The target is the bacterial thiamine biosynthesis protein ThiS.

Target sequence: MPTIVLNGDPRPTRDGQTVAELIAELGLDSRQVAVERNREVVPRAEHGQTLLLDGDQLEIVTFVGGG

Starting minibinder sequence: PPGLSASEEELRAAFNHMYRRLRQARRRGGPEAAEDALVRLFFLFIPGIRIPPSEAELFLDEMQARFARVADEEGQRIVRRARERALRRLRQ

Predicted starting complex, target first:
């Protein structure tokens, strides 16, 4: 089971899980988030095909707490 | 605040995220790690989600003002240095 670091905290993920799927699990609106993976911004258009790999360092920010 | 298109709720959410991460990074790696983390976070908002580049300095000033109300002296110094670094990068 892969483990990432999300916003500074470890989090398990599923094999083959994408950034888009993680955003949905967090209850966030993909149009209102920004994602950095391993020190590089992940454009919104790439969220759906960007796989979460073991050891990935992610920062996900949003303007709204649940919108 | 005048000149920012983001709502108060949006600015509060951004500040809350930054404050939590600043405290975490400071605890784990000290003031320099916190400063680095904060600079990276500024650029996730500018232009990362919705802070237009034309509003970048106003956004940085607004975040610094919010930090000034809750952070201790070291935290405020961290924020001032992060803001200065961000401004230099924006002008490149």
């Amino acid at each position: 089971m892969p483990t990432i670091v999300l916003n500074g905290d470890p989090r398990p993920t599923r094999d083959g899980q994408t950034v888009a799927e993680l955003i949905a699990e967090l209850g966030l609106d993909s149009r209102q988030v920004a994602v950095e993976r391993n020190r590089e911004v992940v454009p919104r258009a790439e969220h759906g095909q960007t796989l979460l790999l073991d050891g990935d360092q992610l920062e996900i920010v949003t303007f709204v707490g649940g919108g | 605040p005048p000149g920012l298109s983001a709502s108060e709720e949006e600015l509060r959410a951004a500040f809350n995220h930054m404050y939590r991460r600043l405290r975490q990074a400071r605890r784990r790696g000290g003031p320099e790690a916190a400063e680095d983390a904060l600079v990276r976070l500024f650029f996730l908002f500018i232009p990362g989600i919705r802070i237009p580049p034309s509003e970048a300095e106003l956004f940085l000033d607004e975040m610094q003002a919010r930090f000034a109300r809750v952070a201790d002296e070291e935290g405020q110094r961290i924020v001032r240095r992060a803001r200065e670094r961000a401004l230099r990068r924006l002008r490149q």

All structures and binding effects described here are computational predictions, and none has been measured.

The first trial, I49F+I51V, has a roughly neutral predicted effect on binding. In the starting design, binder residues I49 (helix 2) and I51 (the following loop) both rest against target F63. The larger F49 keeps that contact and also reaches target Q32, V33, A34, V61 and T62, while V51 stays on F63. The wider footprint brings no clear advantage, and the starting design remains the baseline.

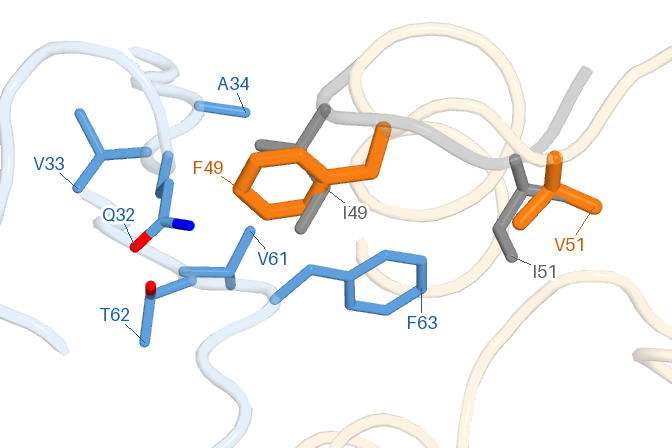
I49F+I51V, with old side chains in gray, new ones in orange, and target Q32, V33, A34, V61, T62 and F63 in blue. Only one of the repeated predictions is pictured each time, with dashes for its possible hydrogen bonds; the text follows the consensus of the predictions, so the two can differ.

Introduced into the baseline, R40W produces a large loss in predicted binding. Binder R40, on helix 2, forms a salt bridge with target E36 while lying near the like-charged target R39. With tryptophan there, the binder can no longer be placed reliably on the target. A bulky, neutral ring cannot make the salt bridge and may be poorly suited to this charged patch.

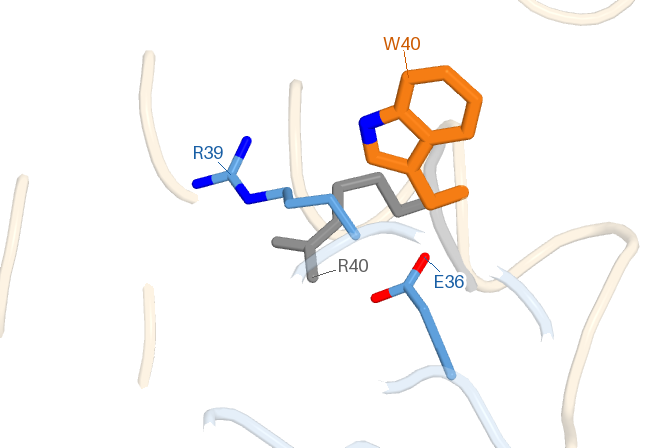
R40W laid onto the earlier design's pose, beside target E36 and R39.

Within helix 1 of the binder, A14I increases the predicted affinity for the target. Both alanine and isoleucine contact target F63, but the larger aliphatic side chain probably covers the ring more fully. The binder also shifts: its H17 now packs against target E59, and its Q24 hydrogen-bonds to the backbone of target N7. In exchange, binder R40 loses both its salt bridge to target E36 and its close charge opposition with R39, and binder L41 leaves target E59. The gain may owe something to this rearrangement as well as to local packing. A14I is carried forward in the baseline.

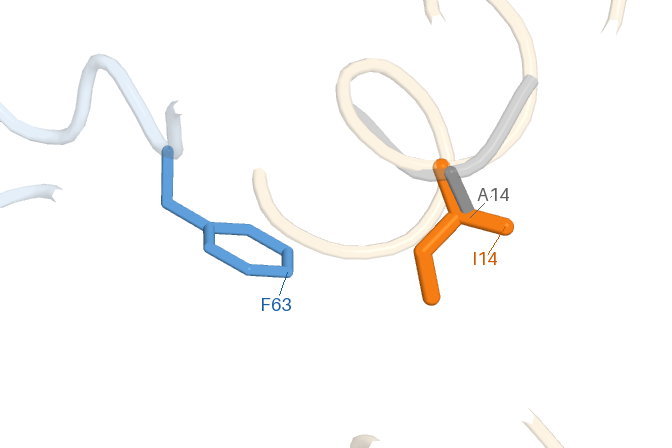
A14I and target F63, with the old binder laid onto the new pose.

The predicted effect of E10Q+A13N is strongly unfavorable for binding. In the baseline, binder E10 and A13 both lie against target F63 from helix 1, whereas the double mutant has no well-defined bound arrangement. A larger, polar asparagine may fit badly where a methyl group met the aromatic ring, but this trial cannot separate the two mutations.

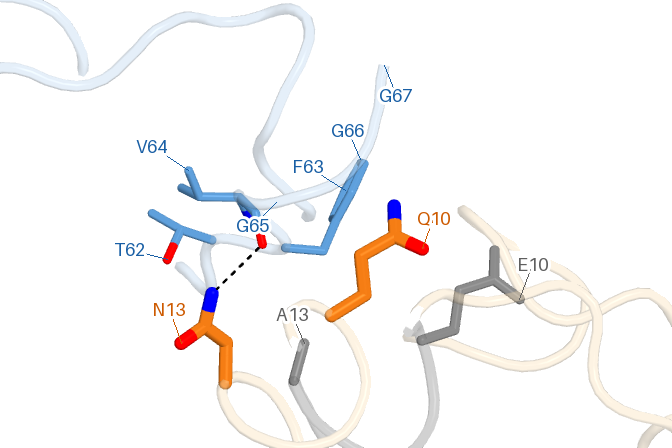
E10Q+A13N with the target segment from T62 to G67.

Made in the same baseline, H17A produces a large loss in computed binding. Binder H17, on helix 1, hydrogen-bonds to target E59 and packs against both E59 and V61, joining polar and nonpolar parts of one strand. Alanine has neither the reach nor the hydrogen-bonding group, which plausibly explains why no dependable complex emerges.

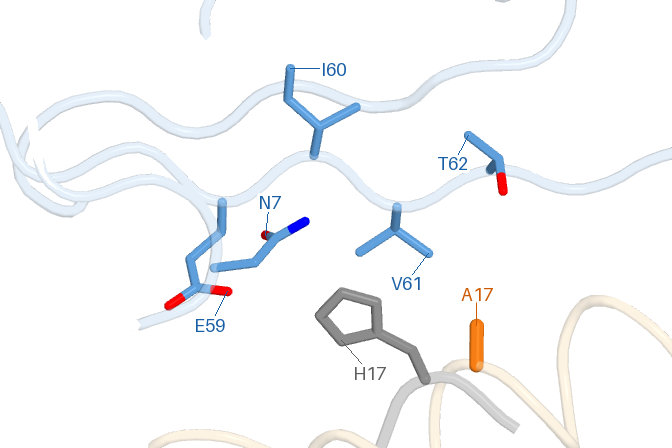
H17A with target N7, E59, I60, V61 and T62.

On helix 2 of the binder, R40Y sharply decreases the predicted affinity and leaves the binding mode uncertain. Since the shift that accompanied A14I, binder R40 only grazes target R39, so a lost salt bridge cannot be the cause here. Together with R40W, the result suggests that aromatic residues are unwelcome at this position, although the baseline contacts do not show why.

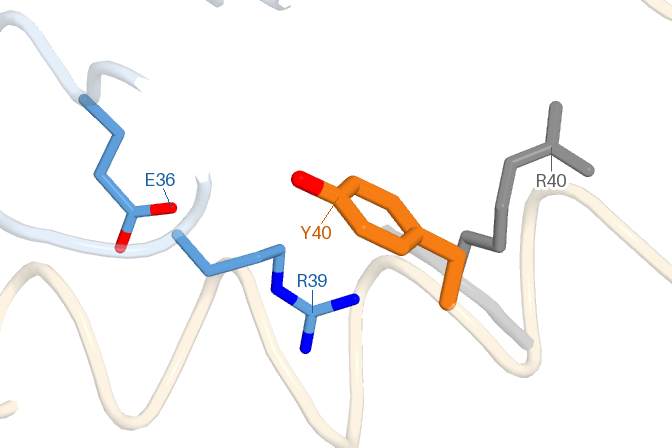
R40Y laid onto the earlier design's pose, near target E36 and R39.

For L44R, the modelled effect on binding is highly unfavorable. Binder L44, on helix 2, sits against target E36 and E59. Arginine might seem a natural partner for these acidic residues, yet the mutant finds no convincing placement. Leucine probably fits against the nonpolar stems of the glutamates, where a long, charged side chain would be hard to bury, and the nearby target R39 may add repulsion.

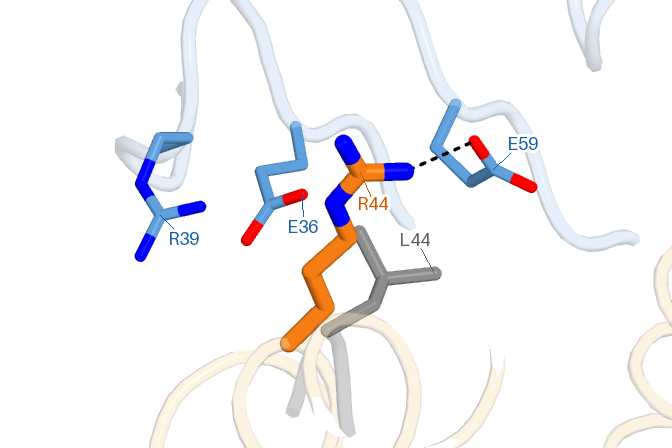
L44R with target E36, R39 and E59.

Placed in the baseline, R89F causes a steep loss in predicted binding. Binder R89 lies on helix 4, close to the positive charge of target R39. Removing a like-charge pairing should in principle help, but with phenylalanine the complex is no longer modelled with confidence. The contacts do not explain this result.

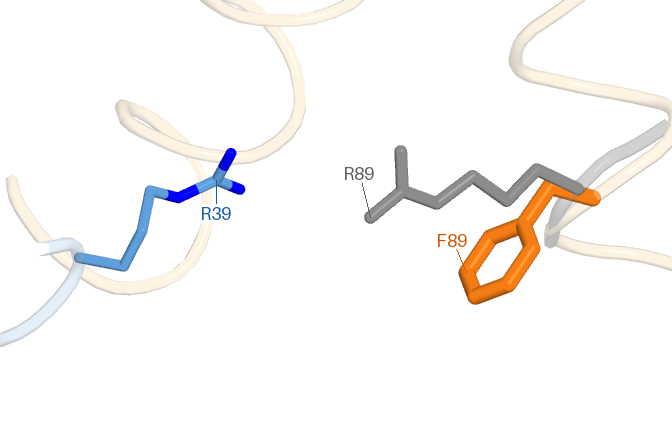
R89F laid onto the earlier design's pose, with target R39.

Within the binder, A13V decreases the expected affinity for the target. Valine touches target F63 from helix 1 just as alanine does, while binder R40 moves against target R39, bringing their positive charges close. The cost may come from that approach, or from a β-branched residue that takes more room and favors a helix less than alanine. The baseline still carries A14I alone.

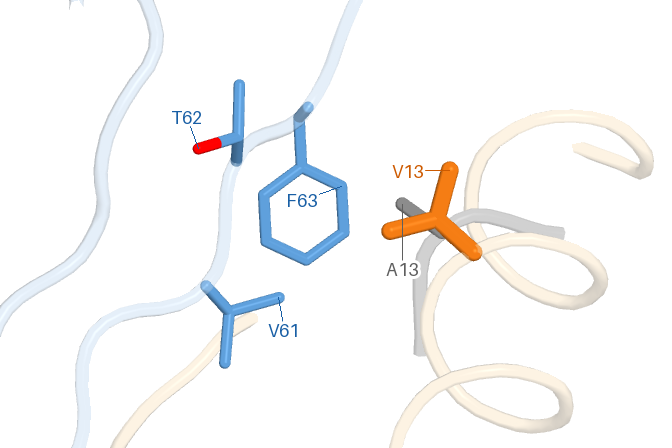
A13V with target V61, T62 and F63.

The predicted effect of E10Q+F45I is strongly favorable for binding. Each binder position keeps its partner: Q10 on helix 1 lies against target F63, now without a negative charge, and I45 on helix 2 meets target V61 with a smaller side chain. The pose shifts, so that binder R21 packs against target E59 and binder R40 against the like-charged target R39. Binder H17 gives up its packing on target E59, Q24 its hydrogen bond to the target N7 backbone, and I49 its contact with target A34. Less bulk at position 45 may let the helices seat better, though this trial alone cannot apportion the credit. Both mutations join A14I in the baseline.

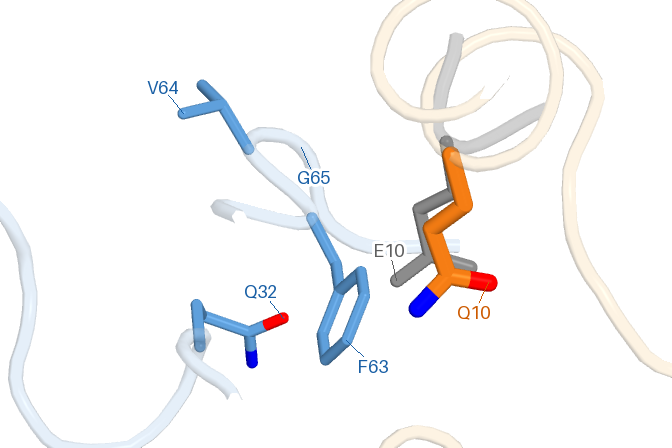
E10Q with target Q32, F63, V64 and G65, the old binder laid onto the new pose.

Introduced into this new baseline, E9F produces a large loss in modelled binding. Binder E9, on helix 1, contacts G65 in the target's glycine-rich tail, whereas F9 makes no lasting contact with the target. The mutation appears to trade a useful peripheral contact for a hydrophobic ring with no partner across the interface.

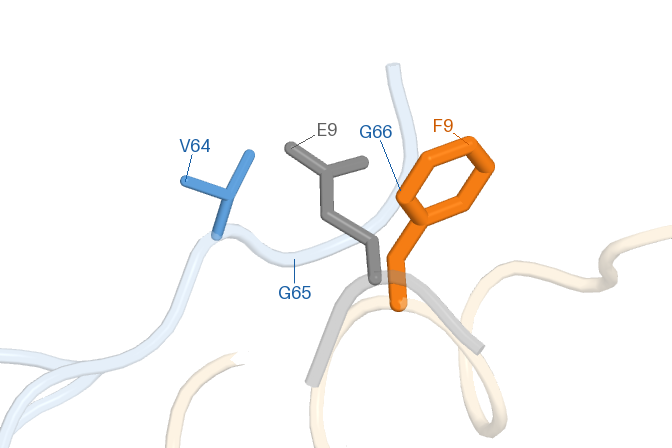
E9F with target V64, G65 and G66.

In the binder's first helix, I14Y greatly decreases the predicted affinity. Binder I14 rests on target F63, and with tyrosine in its place no reliable docking is found. Since isoleucine improves on alanine here, the position seems to suit a medium-sized aliphatic group, and a rigid ring with a polar tip probably exceeds the available space.

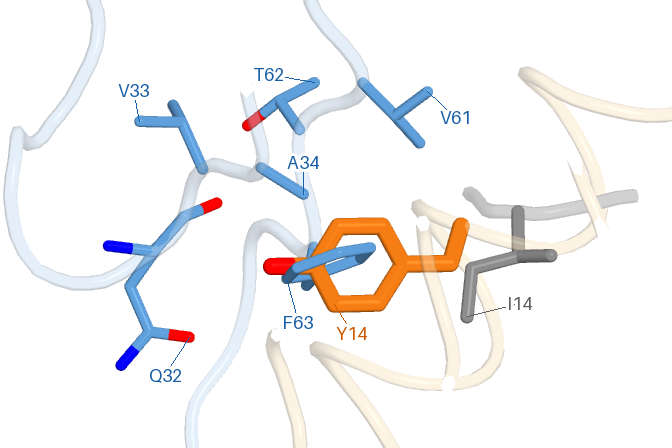
I14Y laid onto the earlier design's pose, with target Q32, V33, A34, V61, T62 and F63.

The reversion I45F is computed to be strongly unfavorable for binding. Phenylalanine still touches target V61, and contacts appear between binder H17 and target E59 and between binder R50 and target F63. However, binder L44 loses target A34 and V35, as though the larger ring held helix 2 away from that strand. Because Q10 is retained, this trial isolates position 45 and shows that isoleucine matters to the baseline's predicted advantage.

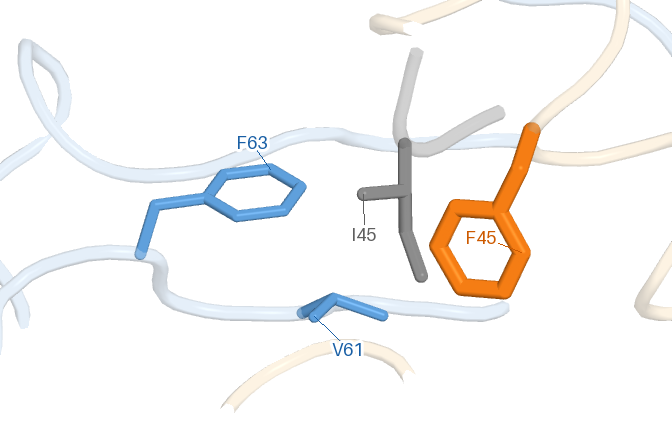
I45F with target V61 and F63.

Applied to the baseline, R28V+R40Q produces a large loss in predicted binding. Binder R28, on helix 1, forms a salt bridge with target D9 and a hydrogen bond to the backbone of target G8, while binder R40 leans on target R39. The double mutant has no clear binding mode. The valine side chain can make neither of the polar interactions of R28, a likely cost, but its effect cannot be separated from that of R40Q.

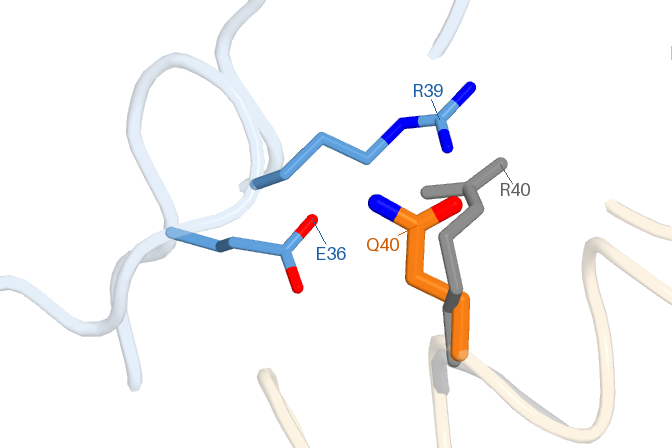
R40Q laid onto the earlier design's pose, with target E36 and R39.

Within helix 2 of the binder, A37V+I45F greatly lowers the modelled affinity. Neither alanine nor valine at position 37 engages the target consistently, and F45 meets target V61 as I45 does. Binder R40 gains packing against target E36 and a salt bridge with target E59, but these evidently do not compensate. I45F alone is enough for a large loss, so little can be concluded about A37V.

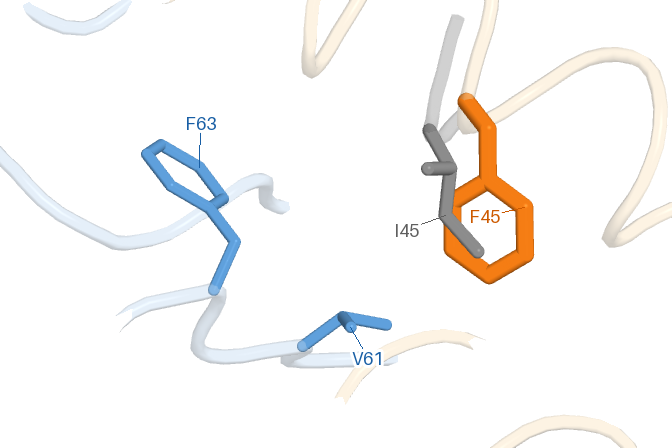
I45F in the A37V+I45F variant, with target V61 and F63.

The expected effect of Q10S is unfavorable for binding. Binder Q10 lies along target F63, whereas the shorter serine leaves the ring and hydrogen-bonds to the backbone of target V64. Covering F63 appears to be worth more than this bond, perhaps because water competes well for the backbone of a flexible tail. The baseline keeps Q10.

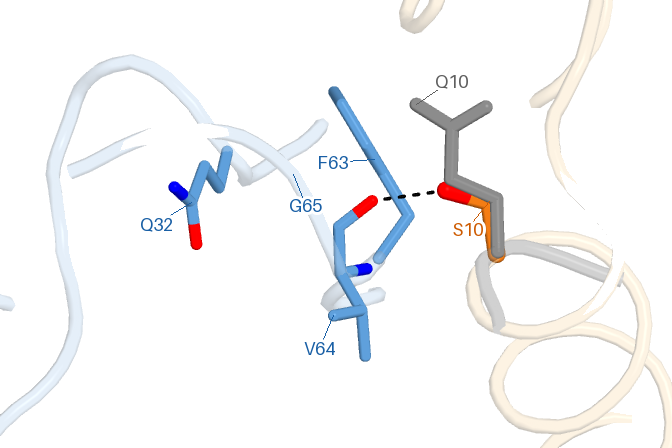
Q10S with target Q32, F63, V64 and G65.

Introduced together, A13L+L44I produce a large loss in computed binding, and the binder's placement becomes uncertain. In the baseline, binder A13 only brushes target T62, F63 and V64, while binder L44 fits against target A34, V35, E36 and E59. Leucine may be too large for position 13, and the β-branch of isoleucine may spoil the fit at position 44. Either or both could be responsible.

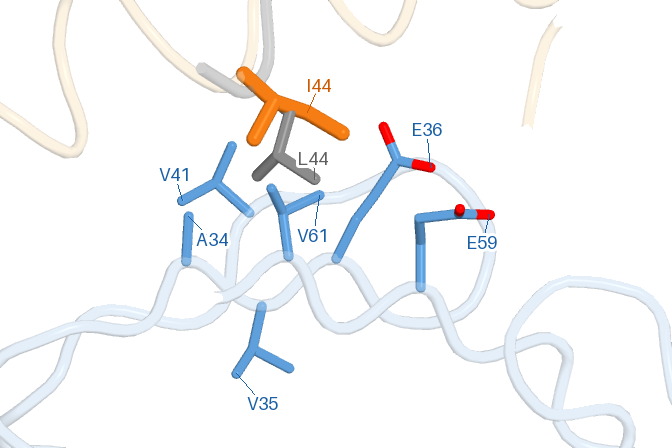
L44I laid onto the earlier design's pose, with target A34, V35, E36, V41, E59 and V61.

Within the binder, H17Y sharply reduces the predicted affinity for the target. Binder H17 now sits against target N7 and V61 and hydrogen-bonds to target E59, and the tyrosine variant yields no trustworthy complex. Tyrosine is also aromatic and can donate a hydrogen bond, but its donor lies farther from the backbone. With alanine also disfavored, the site seems to need the particular size and geometry of histidine.

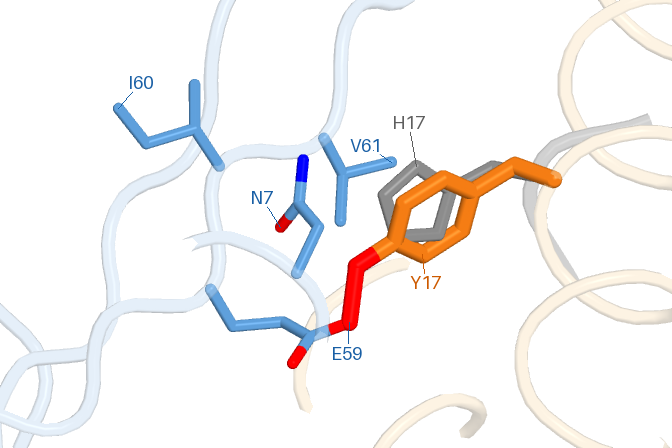
H17Y with target N7, E59, I60 and V61.

For A13F+R21L, the predicted effect is strongly unfavorable for binding, with no settled arrangement of the two proteins. Binder R21, on helix 1, packs against target N7 and E59 and forms a salt bridge with E59, which leucine cannot do. Phenylalanine at binder position 13 may meanwhile crowd target T62, F63 and V64, which alanine only skims. The two effects are not separable, and neither mutation is kept.

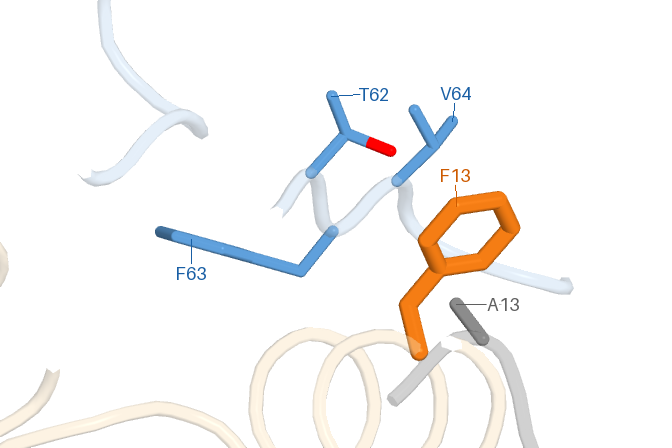
A13F with target T62, F63 and V64.

The best design overall carries E10Q+A14I+F45I. It is predicted to bind far better than the starting design, and its interface is modelled with confidence.

Final sequence: PPGLSASEEQLRAIFNHMYRRLRQARRRGGPEAAEDALVRLFFLIIPGIRIPPSEAELFLDEMQARFARVADEEGQRIVRRARERALRRLRQ

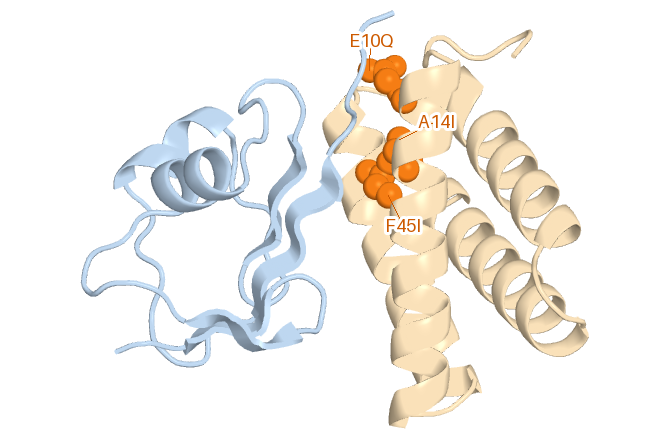
The final complex, with the target in pale blue, the binder in pale orange, and the side chains that differ from the start as orange spheres.

The predictions favor a binder that covers target V61 and F63 with side chains of moderate size. Isoleucine is preferred at binder position 14, against F63, and at position 45, against V61, while aromatic rings at either are strongly disfavored. Binder Q10 and I49 add to the packing around F63. Glutamine does better than serine at position 10, although its advantage over glutamate is not established, and the region around position 49 tolerates I49F+I51V without clear gain. Leucine is favored at binder position 44, where it fits against target A34, V35, E36 and E59, and alanine at position 13, where every variant with a larger residue fares worse, though only valine is tested alone.

On the polar side of the site, the favored design pairs binder H17 and R21 with target E59, and binder Q24 and R28 with target G8 and D9. The evidence is most direct for histidine at position 17, since R21 and R28 are changed only alongside other residues and Q24 is never varied. At the periphery, the predictions favor keeping the binder's charged E9, R40 and R89 over aromatic replacements, even where a like charge lies nearby. They generally reward close fit over added bulk, and a new hydrogen bond or salt bridge is not expected to make up for poorer packing around target V61 and F63.